Scientist: The starting design is a 121-residue nanobody against a pyocin activator PrtN family protein from Gammaproteobacteria, possibly just one domain of it.

Target: MIDRLEYLKQQYPIGYLTIEQLLALEPFRNVPSLRALRRHVDSGRLDLRLSRLNDLPGARWIVYTHHLAEWLDRQEAAADAA

Starting design: QVQLQESGGGLVQAGGSLRLSCAASGTIGSTDFMGWYRQAPGKEREFVAAINSGGSTLYADSVKGRFTISRDNAKNTVYLQMNSLKPEDTAVYYCAVLRMIRPFTLEVAYWGQGTQVTVSS

Here is the predicted structure of the unmutated complex.
Amino acid sequence: MIDRLEYLKQQYPIGYLTIEQLLALEPFRNVPSLRALRRHVDSGRLDLRLSRLNDLPGARWIVYTHHLAEWLDRQEAAADAA
Amino acid sequence: QVQLQESGGGLVQAGGSLRLSCAASGTIGSTDFMGWYRQAPGKEREFVAAINSGGSTLYADSVKGRFTISRDNAKNTVYLQMNSLKPEDTAVYYCAVLRMIRPFTLEVAYWGQGTQVTVSS
């Protein structure tokens, strides 16, 4: 039917989400800021790949749509195995 | 249960336009999409376009820029405006309700009976 990656590509045609867009999604409602998100990623609590928009200092943090789709797939696979 | 009734199909020359309608009876969830699939002779049924009650849209690449989906929430009805029609758009067009079964994943829950669209050269 319509798979997750196709859905995300159409809703975010640039190919990534800003952190503001990411934190508005239901799975991230309890994460109040980029700082909190990075702490969870750095600790290994969230296996979500964060990226910089470019290699320059101060570049914005983003999440590529395919990395978000892969993360959701992994979360669902882990829940099904438990 | 949801029942879907398509209308607006017909014969049109290439370059022409048609507007399809699909009225739903019953309850459509707020995260669910209504939309269209099509099936050409000898081919598998393929996604065309869909829209939810909030106005978020999905389109197949083959129809982007030519087809526009819209929705009248009060009438529980979706419309597919098909412009710049080509012979390869010839198919039976099926209205569908797509249910979000997992985050950002849609599966068809209900099918309409279909309406024929024929585009002549």
């Amino acid at each position: 039917m319509i798979d997750r990656l196709e859905y995300l590509k159409q809703q975010y045609p640039i190919g990534y989400l800003t952190i503001e867009q990411l934190l508005a999604l239901e799975p991230f409602r309890n994460v109040p800021s980029l700082r909190a998100l990075r702490r969870h990623v750095d600790s290994g609590r969230l296996d979500l790949r964060l990226s910089r928009l470019n290699d320059l200092p101060g570049a914005r943090w983003i999440v590529y749509t395919h990395h978000l789709a892969e993360w959701l797939d992994r979360q669902e696979a882990a829940a099904d195995a438990a | 249960q949801v029942q879907l009734q398509e209308s607006g199909g017909g014969l049109v020359q290439a370059g022409g336009s048609l507007r399809l309608s699909c009225a739903a009876s019953g309850t459509i969830g707020s995260t669910d999409f209504m939309g269209w699939y099509r099936q050409a002779p000898g081919k598998e049924r393929e996604f065309v376009a869909a829209i939810n009650s909030g106005g978020s849209t999905l389109y197949a690449d083959s129809v982007k820029g030519r087809f526009t989906i819209s929705r009248d929430n009060a009438k529980n009805t979706v419309y597919l405006q098909m412009n710049s029609l080509k012979p390869e758009d010839t198919a039976v067009y099926y209205c569908a309700v797509l249910r979000m079964i997992r985050p950002f994943t849609l599966e068809v829950a209900y099918w309409g009976q279909g309406t024929q669209v024929t585009v002549s050269s």

How does it sit?

Colleague: Every structure and binding outcome here comes from computation rather than experiment. Numbering runs sequentially along each chain, with no antibody scheme.

CDR3 lies across the target's N-terminal region and nearby helices. Its Phe104 nestles among target Arg4, Tyr7, Leu8, Leu25 and Leu72. Binder Leu106 pairs backbones with target Ile2, and binder Arg102 forms salt bridges with target Glu76 and Asp80. In CDR2, the backbones of Thr57 and Tyr59 hydrogen-bond to target Gln11 and Gln10, respectively. Binder Phe33, Leu58, Met100 and Leu106 surround the target's Tyr7.

Scientist: Each round changes the best design so far. Give me a call on Arg102 to His with Leu106 to Met: keep, cut, or indifferent?

Colleague: Cut; predicted binding worsens sharply, and no reliable pose emerges. In CDR3, histidine is shorter than arginine and mostly uncharged, so it probably cannot hold target Glu76 and Asp80. Methionine may fit less snugly than leucine against target Ile2 and Tyr7. Either change could be responsible.

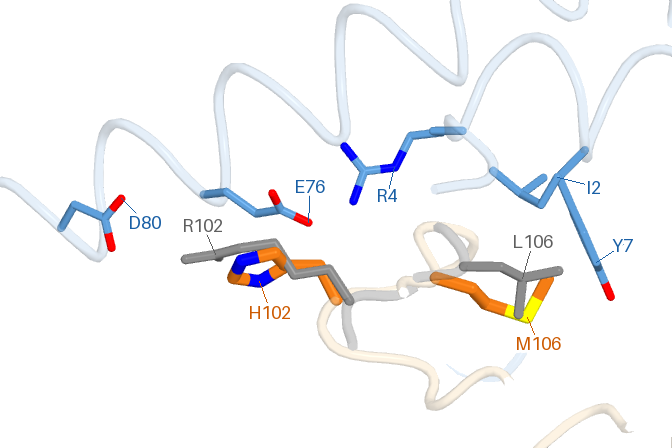
Arg102 to His and Leu106 to Met near target Ile2, Tyr7, Glu76 and Asp80, with old side chains gray, new ones orange and target residues blue. These views use one predicted model apiece and draw its polar contacts as dashes; the text counts only contacts that most of the models share.

Scientist: Assess whether Phe33 to Trp damages binding.

Colleague: It doesn't; predicted binding is stable. Either ring at this CDR1 position rests against target Tyr7. The larger one finds no new partner, and Phe33 stays.

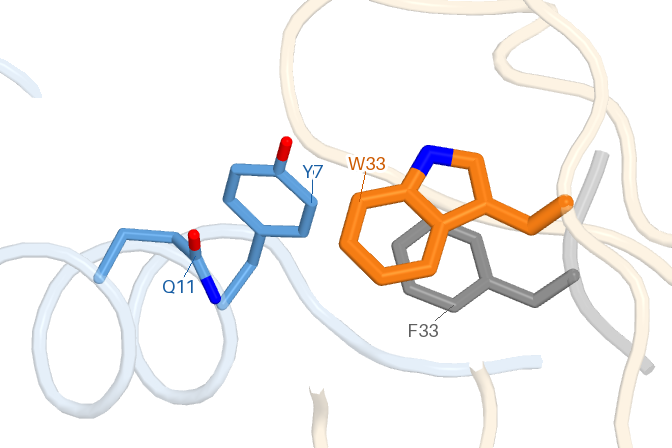
Phe33 to Trp, with target Tyr7 and Gln11.

Scientist: Where does Pro103 to Leu with Val108 to Pro land relative to the best design so far?

Colleague: Above it in the predictions, so both CDR3 changes carry forward. Leu103 keeps proline's backbone hydrogen bond to target Arg4 and adds nonpolar contact with target Pro27 and Leu72. Pro108 only grazes target Met1, where valine had no lasting contact. Binder Asp61 also comes near target Glu6, an unfavorable pairing of like charges. The leucine's packing is a plausible source of the gain, but the two changes aren't separated.

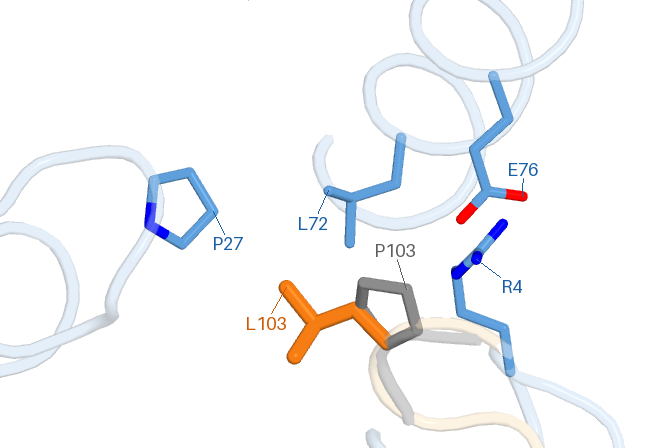
Pro103 to Leu, with target Arg4, Pro27, Leu72 and Glu76.

Scientist: Would Leu58 to Phe with Phe104 to Tyr bind better or worse?

Colleague: Worse, by prediction. In CDR2, Phe58 adds target Ile2 and Gln11 to leucine's partners, Tyr7 and Gln10. But in CDR3, Tyr104 loses target Arg4, and its neighbor Leu103 loses target Leu72. The added hydroxyl may sit poorly in a largely nonpolar pocket, though the blame could lie with either change.

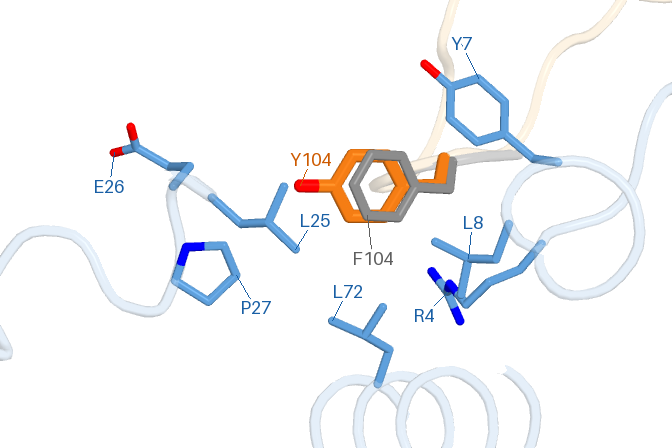
Phe104 to Tyr among target Arg4, Tyr7, Leu8, Leu25, Pro27 and Leu72.

Scientist: Keep, cut, or indifferent on Phe104 to Leu alone?

Colleague: Cut; modelled binding is far weaker. Leucine retains target Tyr7 and Leu72 but lets go of Arg4, Leu8 and Leu25. The loop's other contacts shift too: binder Leu103 and Thr105 gain some, while Arg102 loses its salt bridges. Being hydrophobic seems insufficient here without the ring's size and shape.

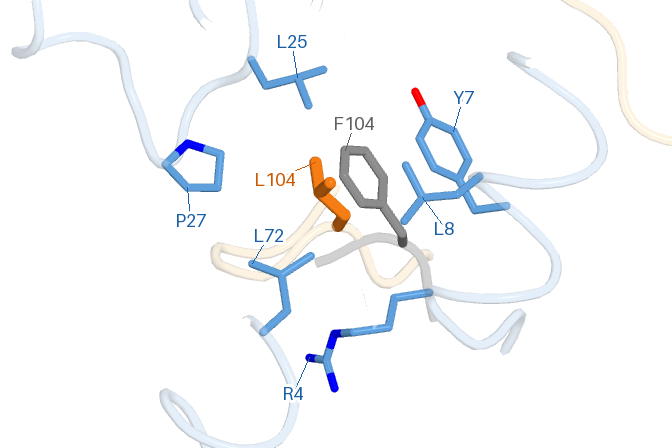
Phe104 to Leu among target Arg4, Tyr7, Leu8, Leu25, Pro27 and Leu72.

Scientist: Does Phe104 to Met damage binding?

Colleague: It does; predicted binding suffers, though less severely than with leucine. Methionine reaches target Tyr7, Leu8 and Leu25 but misses Arg4 and Leu72. A flexible chain probably fills the pocket less completely than a flat ring, and a new hydrogen bond from binder Thr105 to target Arg4 doesn't make up the difference.

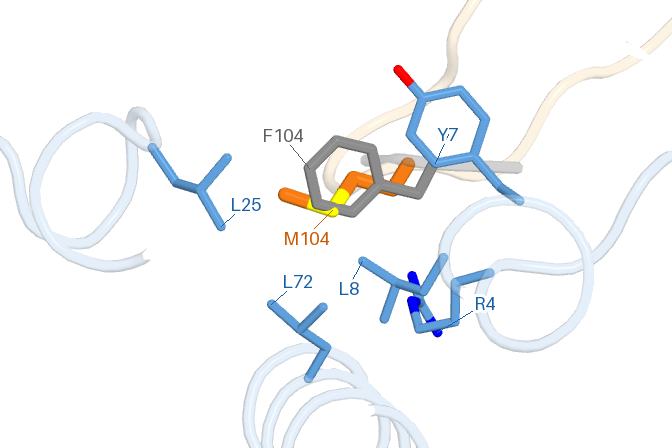
Phe104 to Met among target Arg4, Tyr7, Leu8, Leu25 and Leu72.

Scientist: Where does Ser56 to Ile land?

Colleague: On par in the predictions. This CDR2 serine just brushes target Gln11, and isoleucine brushes Tyr7 as well. Such glancing contact probably buries little of the added bulk. Ser56 stays.

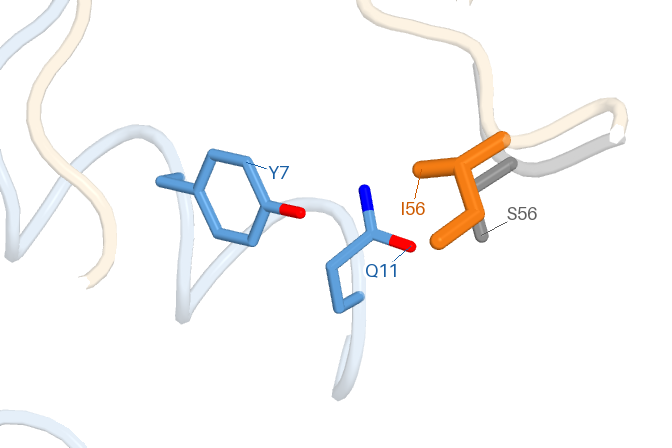
Ser56 to Ile, with target Tyr7 and Gln11.

Scientist: Would Leu106 to Ser bind better or worse?

Colleague: Far worse, the prediction says, with no dependable pose. This CDR3 leucine lies against target Ile2 and Tyr7 while its backbone bonds to that of Ile2. Serine could in principle make the same backbone bond, so the loss of the hydrophobic side chain is the likelier problem.

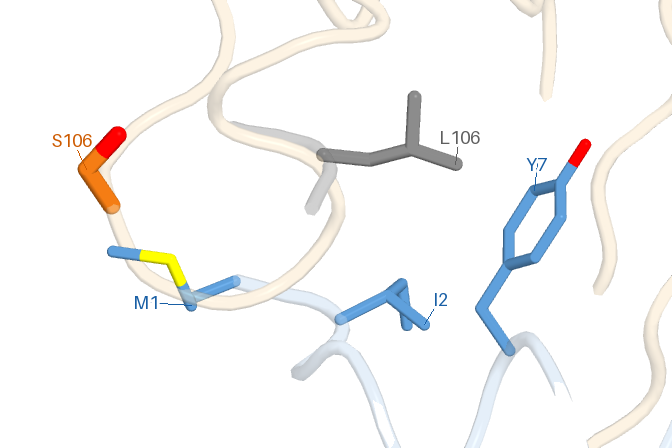
Leu106 to Ser, laid onto the earlier design's pose, with target Met1, Ile2 and Tyr7.

Scientist: What's your call on Leu58 to Thr?

Colleague: Cut; predicted binding falls steeply, and the complex no longer settles into a convincing arrangement. Leucine rests on target Tyr7 and Gln10, between the CDR2 residues that hydrogen-bond to that helix. Shorter, more polar threonine probably cannot cover the same surface.

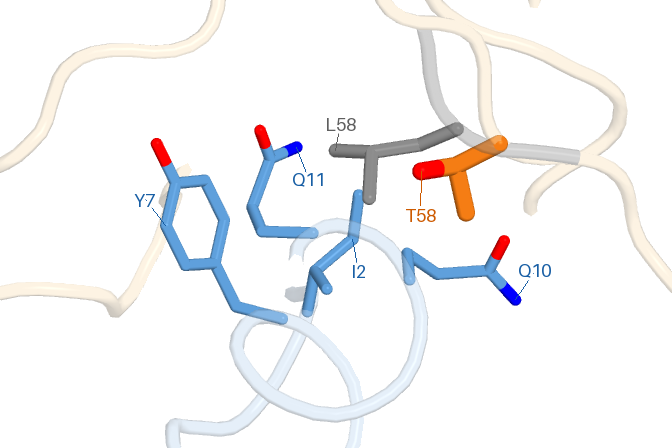
Leu58 to Thr, with target Ile2, Tyr7, Gln10 and Gln11.

Scientist: Assess whether Leu103 to Asp damages binding.

Colleague: It does, heavily, in the model. Aspartate keeps the backbone bond to target Arg4 and still meets Leu72, but loses Pro27. The likely cost is a charged group, which prefers water, pressed against a nonpolar patch.

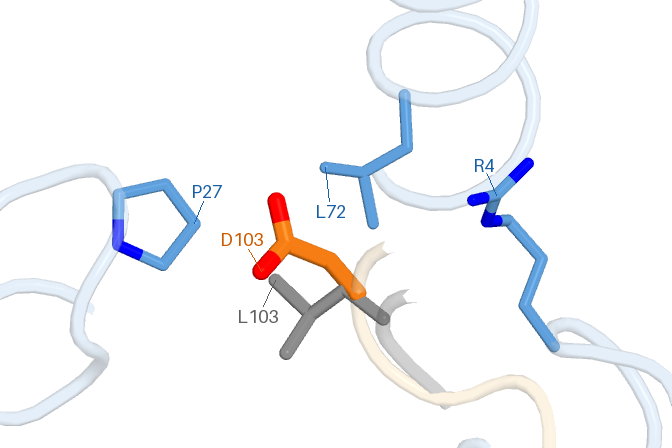
Leu103 to Asp, with target Arg4, Pro27 and Leu72.

Scientist: Where does Ser56 to Arg with Pro108 to Ser land?

Colleague: Below the best design so far in predicted binding. Arg56 turns a faint touch on target Gln11 into packing and a hydrogen bond. However, Ser108 gives up proline's light contact with target Met1, and binder Phe104 loses target Arg4. Proline may have been steadying CDR3, but this pair cannot establish that.

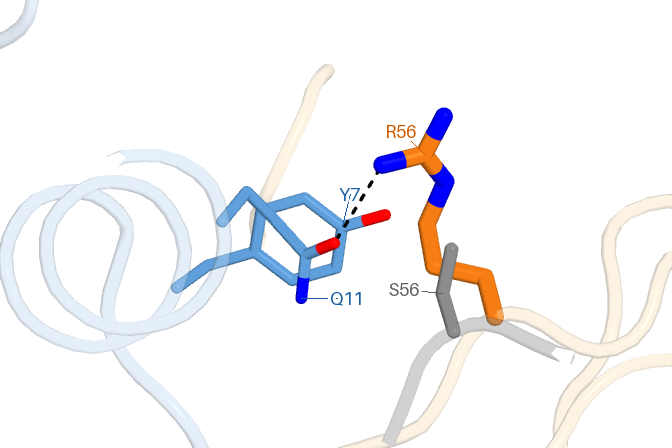
Ser56 to Arg, with target Tyr7 and Gln11.

Scientist: Better or worse with Thr57 to Pro?

Colleague: Binding is expected to be worse. The backbone hydrogen bond to target Gln11 disappears, leaving only slight contact with Gln10 and Gln11. Proline has no amide hydrogen and restricts backbone shape, either of which could spoil this stretch of CDR2.

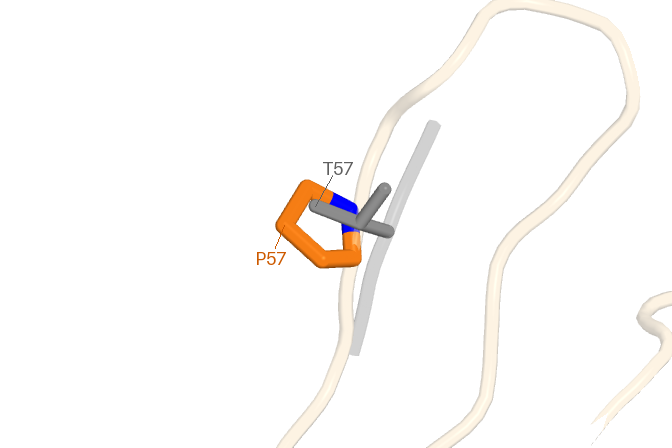
Thr57 to Pro, with no target residue close enough to be drawn.

Scientist: Keep, cut, or indifferent on Leu98 to Ile?

Colleague: Cut; computed binding worsens. This CDR3 leucine only skims target Ile2, and isoleucine makes no consistent contact. Binder Leu103 also loses target Leu72, so branching closer to the backbone may nudge the loop out of place.

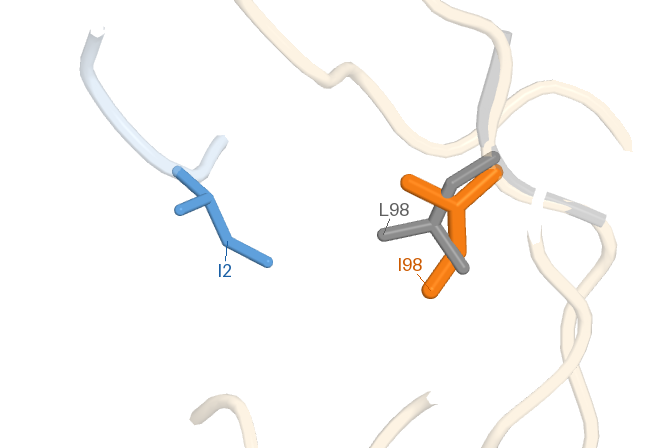
Leu98 to Ile, with target Ile2.

Scientist: Does Thr105 to Val damage binding?

Colleague: It doesn't; predicted binding improves, and Val105 carries forward. Swapping a hydroxyl for a methyl moves this CDR3 residue's contact from target Met1 to Arg4, whose long aliphatic stem may suit a nonpolar neighbor. Binder Asp61 is also no longer close to target Glu6, which could help.

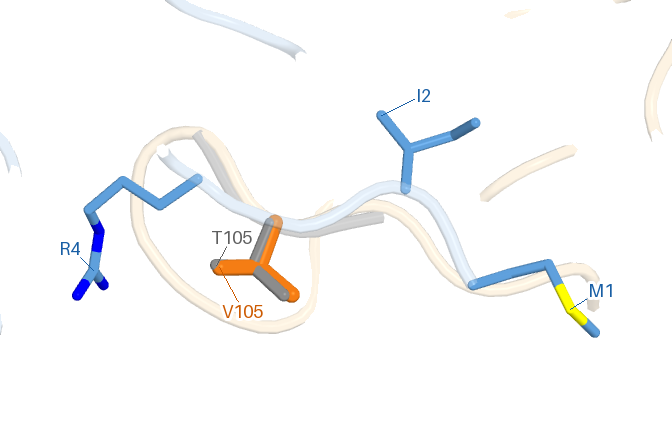
Thr105 to Val, with target Met1, Ile2 and Arg4.

Scientist: Where does Phe33 to Trp with Leu106 to Gly land?

Colleague: Far below in the predictions, without a trustworthy pose. Glycine removes the side chain that covered target Ile2 and Tyr7 and makes the backbone more flexible. Trp33 alone was neutral in an earlier design, so suspicion falls on the glycine, consistent with the serine result at that position.

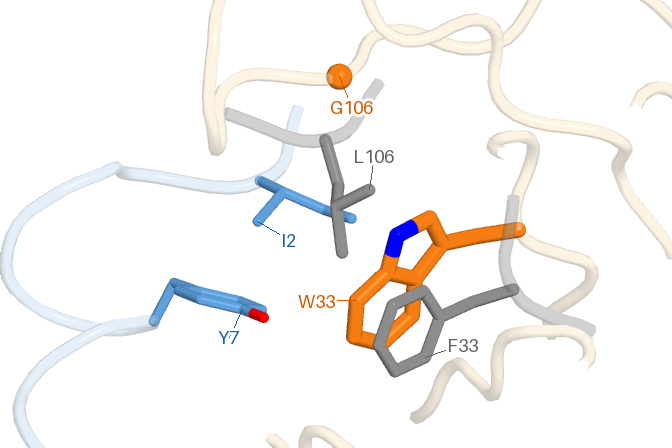
Phe33 to Trp and Leu106 to Gly, with target Ile2 and Tyr7.

Scientist: Would Thr57 to Leu with Phe104 to Ile bind better or worse?

Colleague: Much worse, as modelled, and the binder's placement becomes uncertain. Leu57 could in principle keep the backbone bond to target Gln11, whereas Ile104 takes the ring out of the pocket around target Leu8 and Leu25. Earlier rounds make that the likelier cause, though Leu57 has no trial of its own.

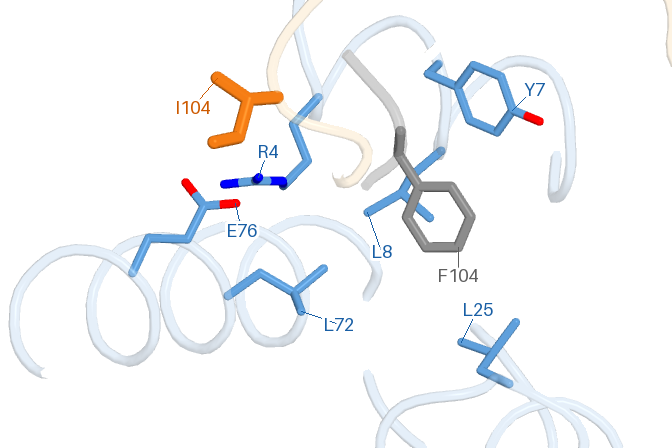
Phe104 to Ile, laid onto the earlier design's pose, with target Arg4, Tyr7, Leu8, Leu25, Leu72 and Glu76.

Scientist: What's your call on Val105 to Asn?

Colleague: Cut; predicted binding worsens. Asparagine still lies against target Arg4 and adds a hydrogen bond to its backbone, while binder framework Tyr37 gains one to the backbone of target Met1. Contacts alone don't explain the decline. Since valine also outperforms threonine, polar groups here may cost more to strip of water than they repay.

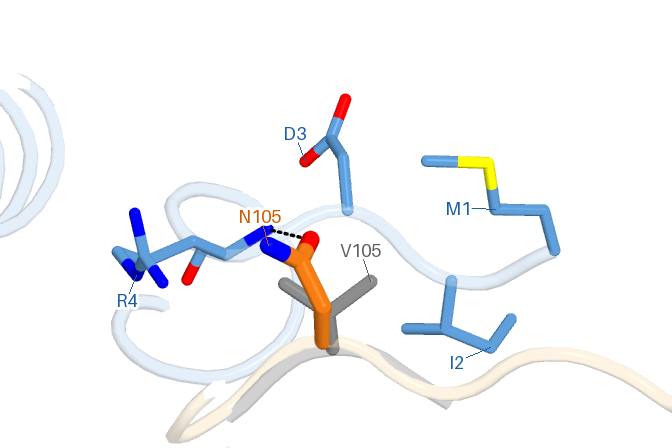
Val105 to Asn, with target Met1, Ile2, Asp3 and Arg4.

Scientist: Assess whether Leu103 to Phe with Phe104 to Ser damages binding.

Colleague: It does; predicted binding suffers badly. Phe103 keeps leucine's contacts and extends to target Leu25. Ser104 hydrogen-bonds to target Arg4 and remains against Tyr7 and Leu8, but loses Leu25 and Leu72. A ring next door apparently cannot stand in for one in the pocket, although Phe103's own effect is unknown.

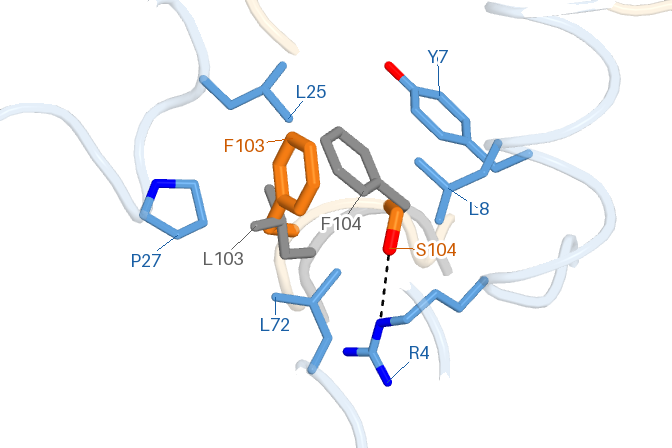
Leu103 to Phe and Phe104 to Ser, with target Arg4, Tyr7, Leu8, Leu25, Pro27 and Leu72.

Scientist: Which design is best overall?

Colleague: The one carrying Pro103 to Leu, Thr105 to Val and Val108 to Pro. It is predicted to bind far better than the start, with moderate confidence in the modelled interface.

Final design: QVQLQESGGGLVQAGGSLRLSCAASGTIGSTDFMGWYRQAPGKEREFVAAINSGGSTLYADSVKGRFTISRDNAKNTVYLQMNSLKPEDTAVYYCAVLRMIRLFVLEPAYWGQGTQVTVSS

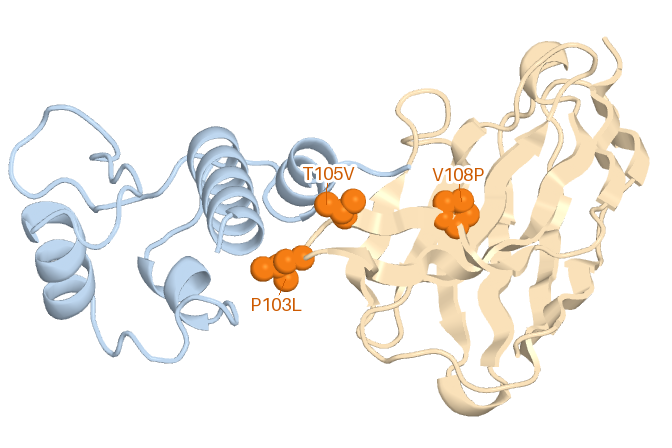
The whole final complex, with the target pale blue, the binder pale orange and side chains that differ from the start as orange spheres.

Scientist: So what does this target want from a binder?

Colleague: The predictions favor a hydrophobic run in CDR3. Phe104 fills the pocket formed by target Arg4, Tyr7, Leu8, Leu25 and Leu72, and every variant replacing it fares worse. Leu106 covers target Ile2 and Tyr7 while pairing backbones with Ile2. Leu103 suits target Pro27 and Leu72, and Val105 suits Arg4.

In CDR2, they favor Leu58 against target Tyr7 and Gln10, with the flanking backbone hydrogen bonds intact. Binder Arg102 retains its salt bridge to target Glu76, though it sits near the like-charged Arg4 and its contribution is never isolated. Binder position 33 accepts Phe or Trp, and position 56 accepts Ser or Ile.

The predictions disfavor small or polar residues at binder positions 58, 104 and 106, a negative charge at 103, a polar side chain at 105, proline at 57 and isoleucine at 98. On this surface, well-fitted nonpolar packing appears to count for more than additional hydrogen bonds.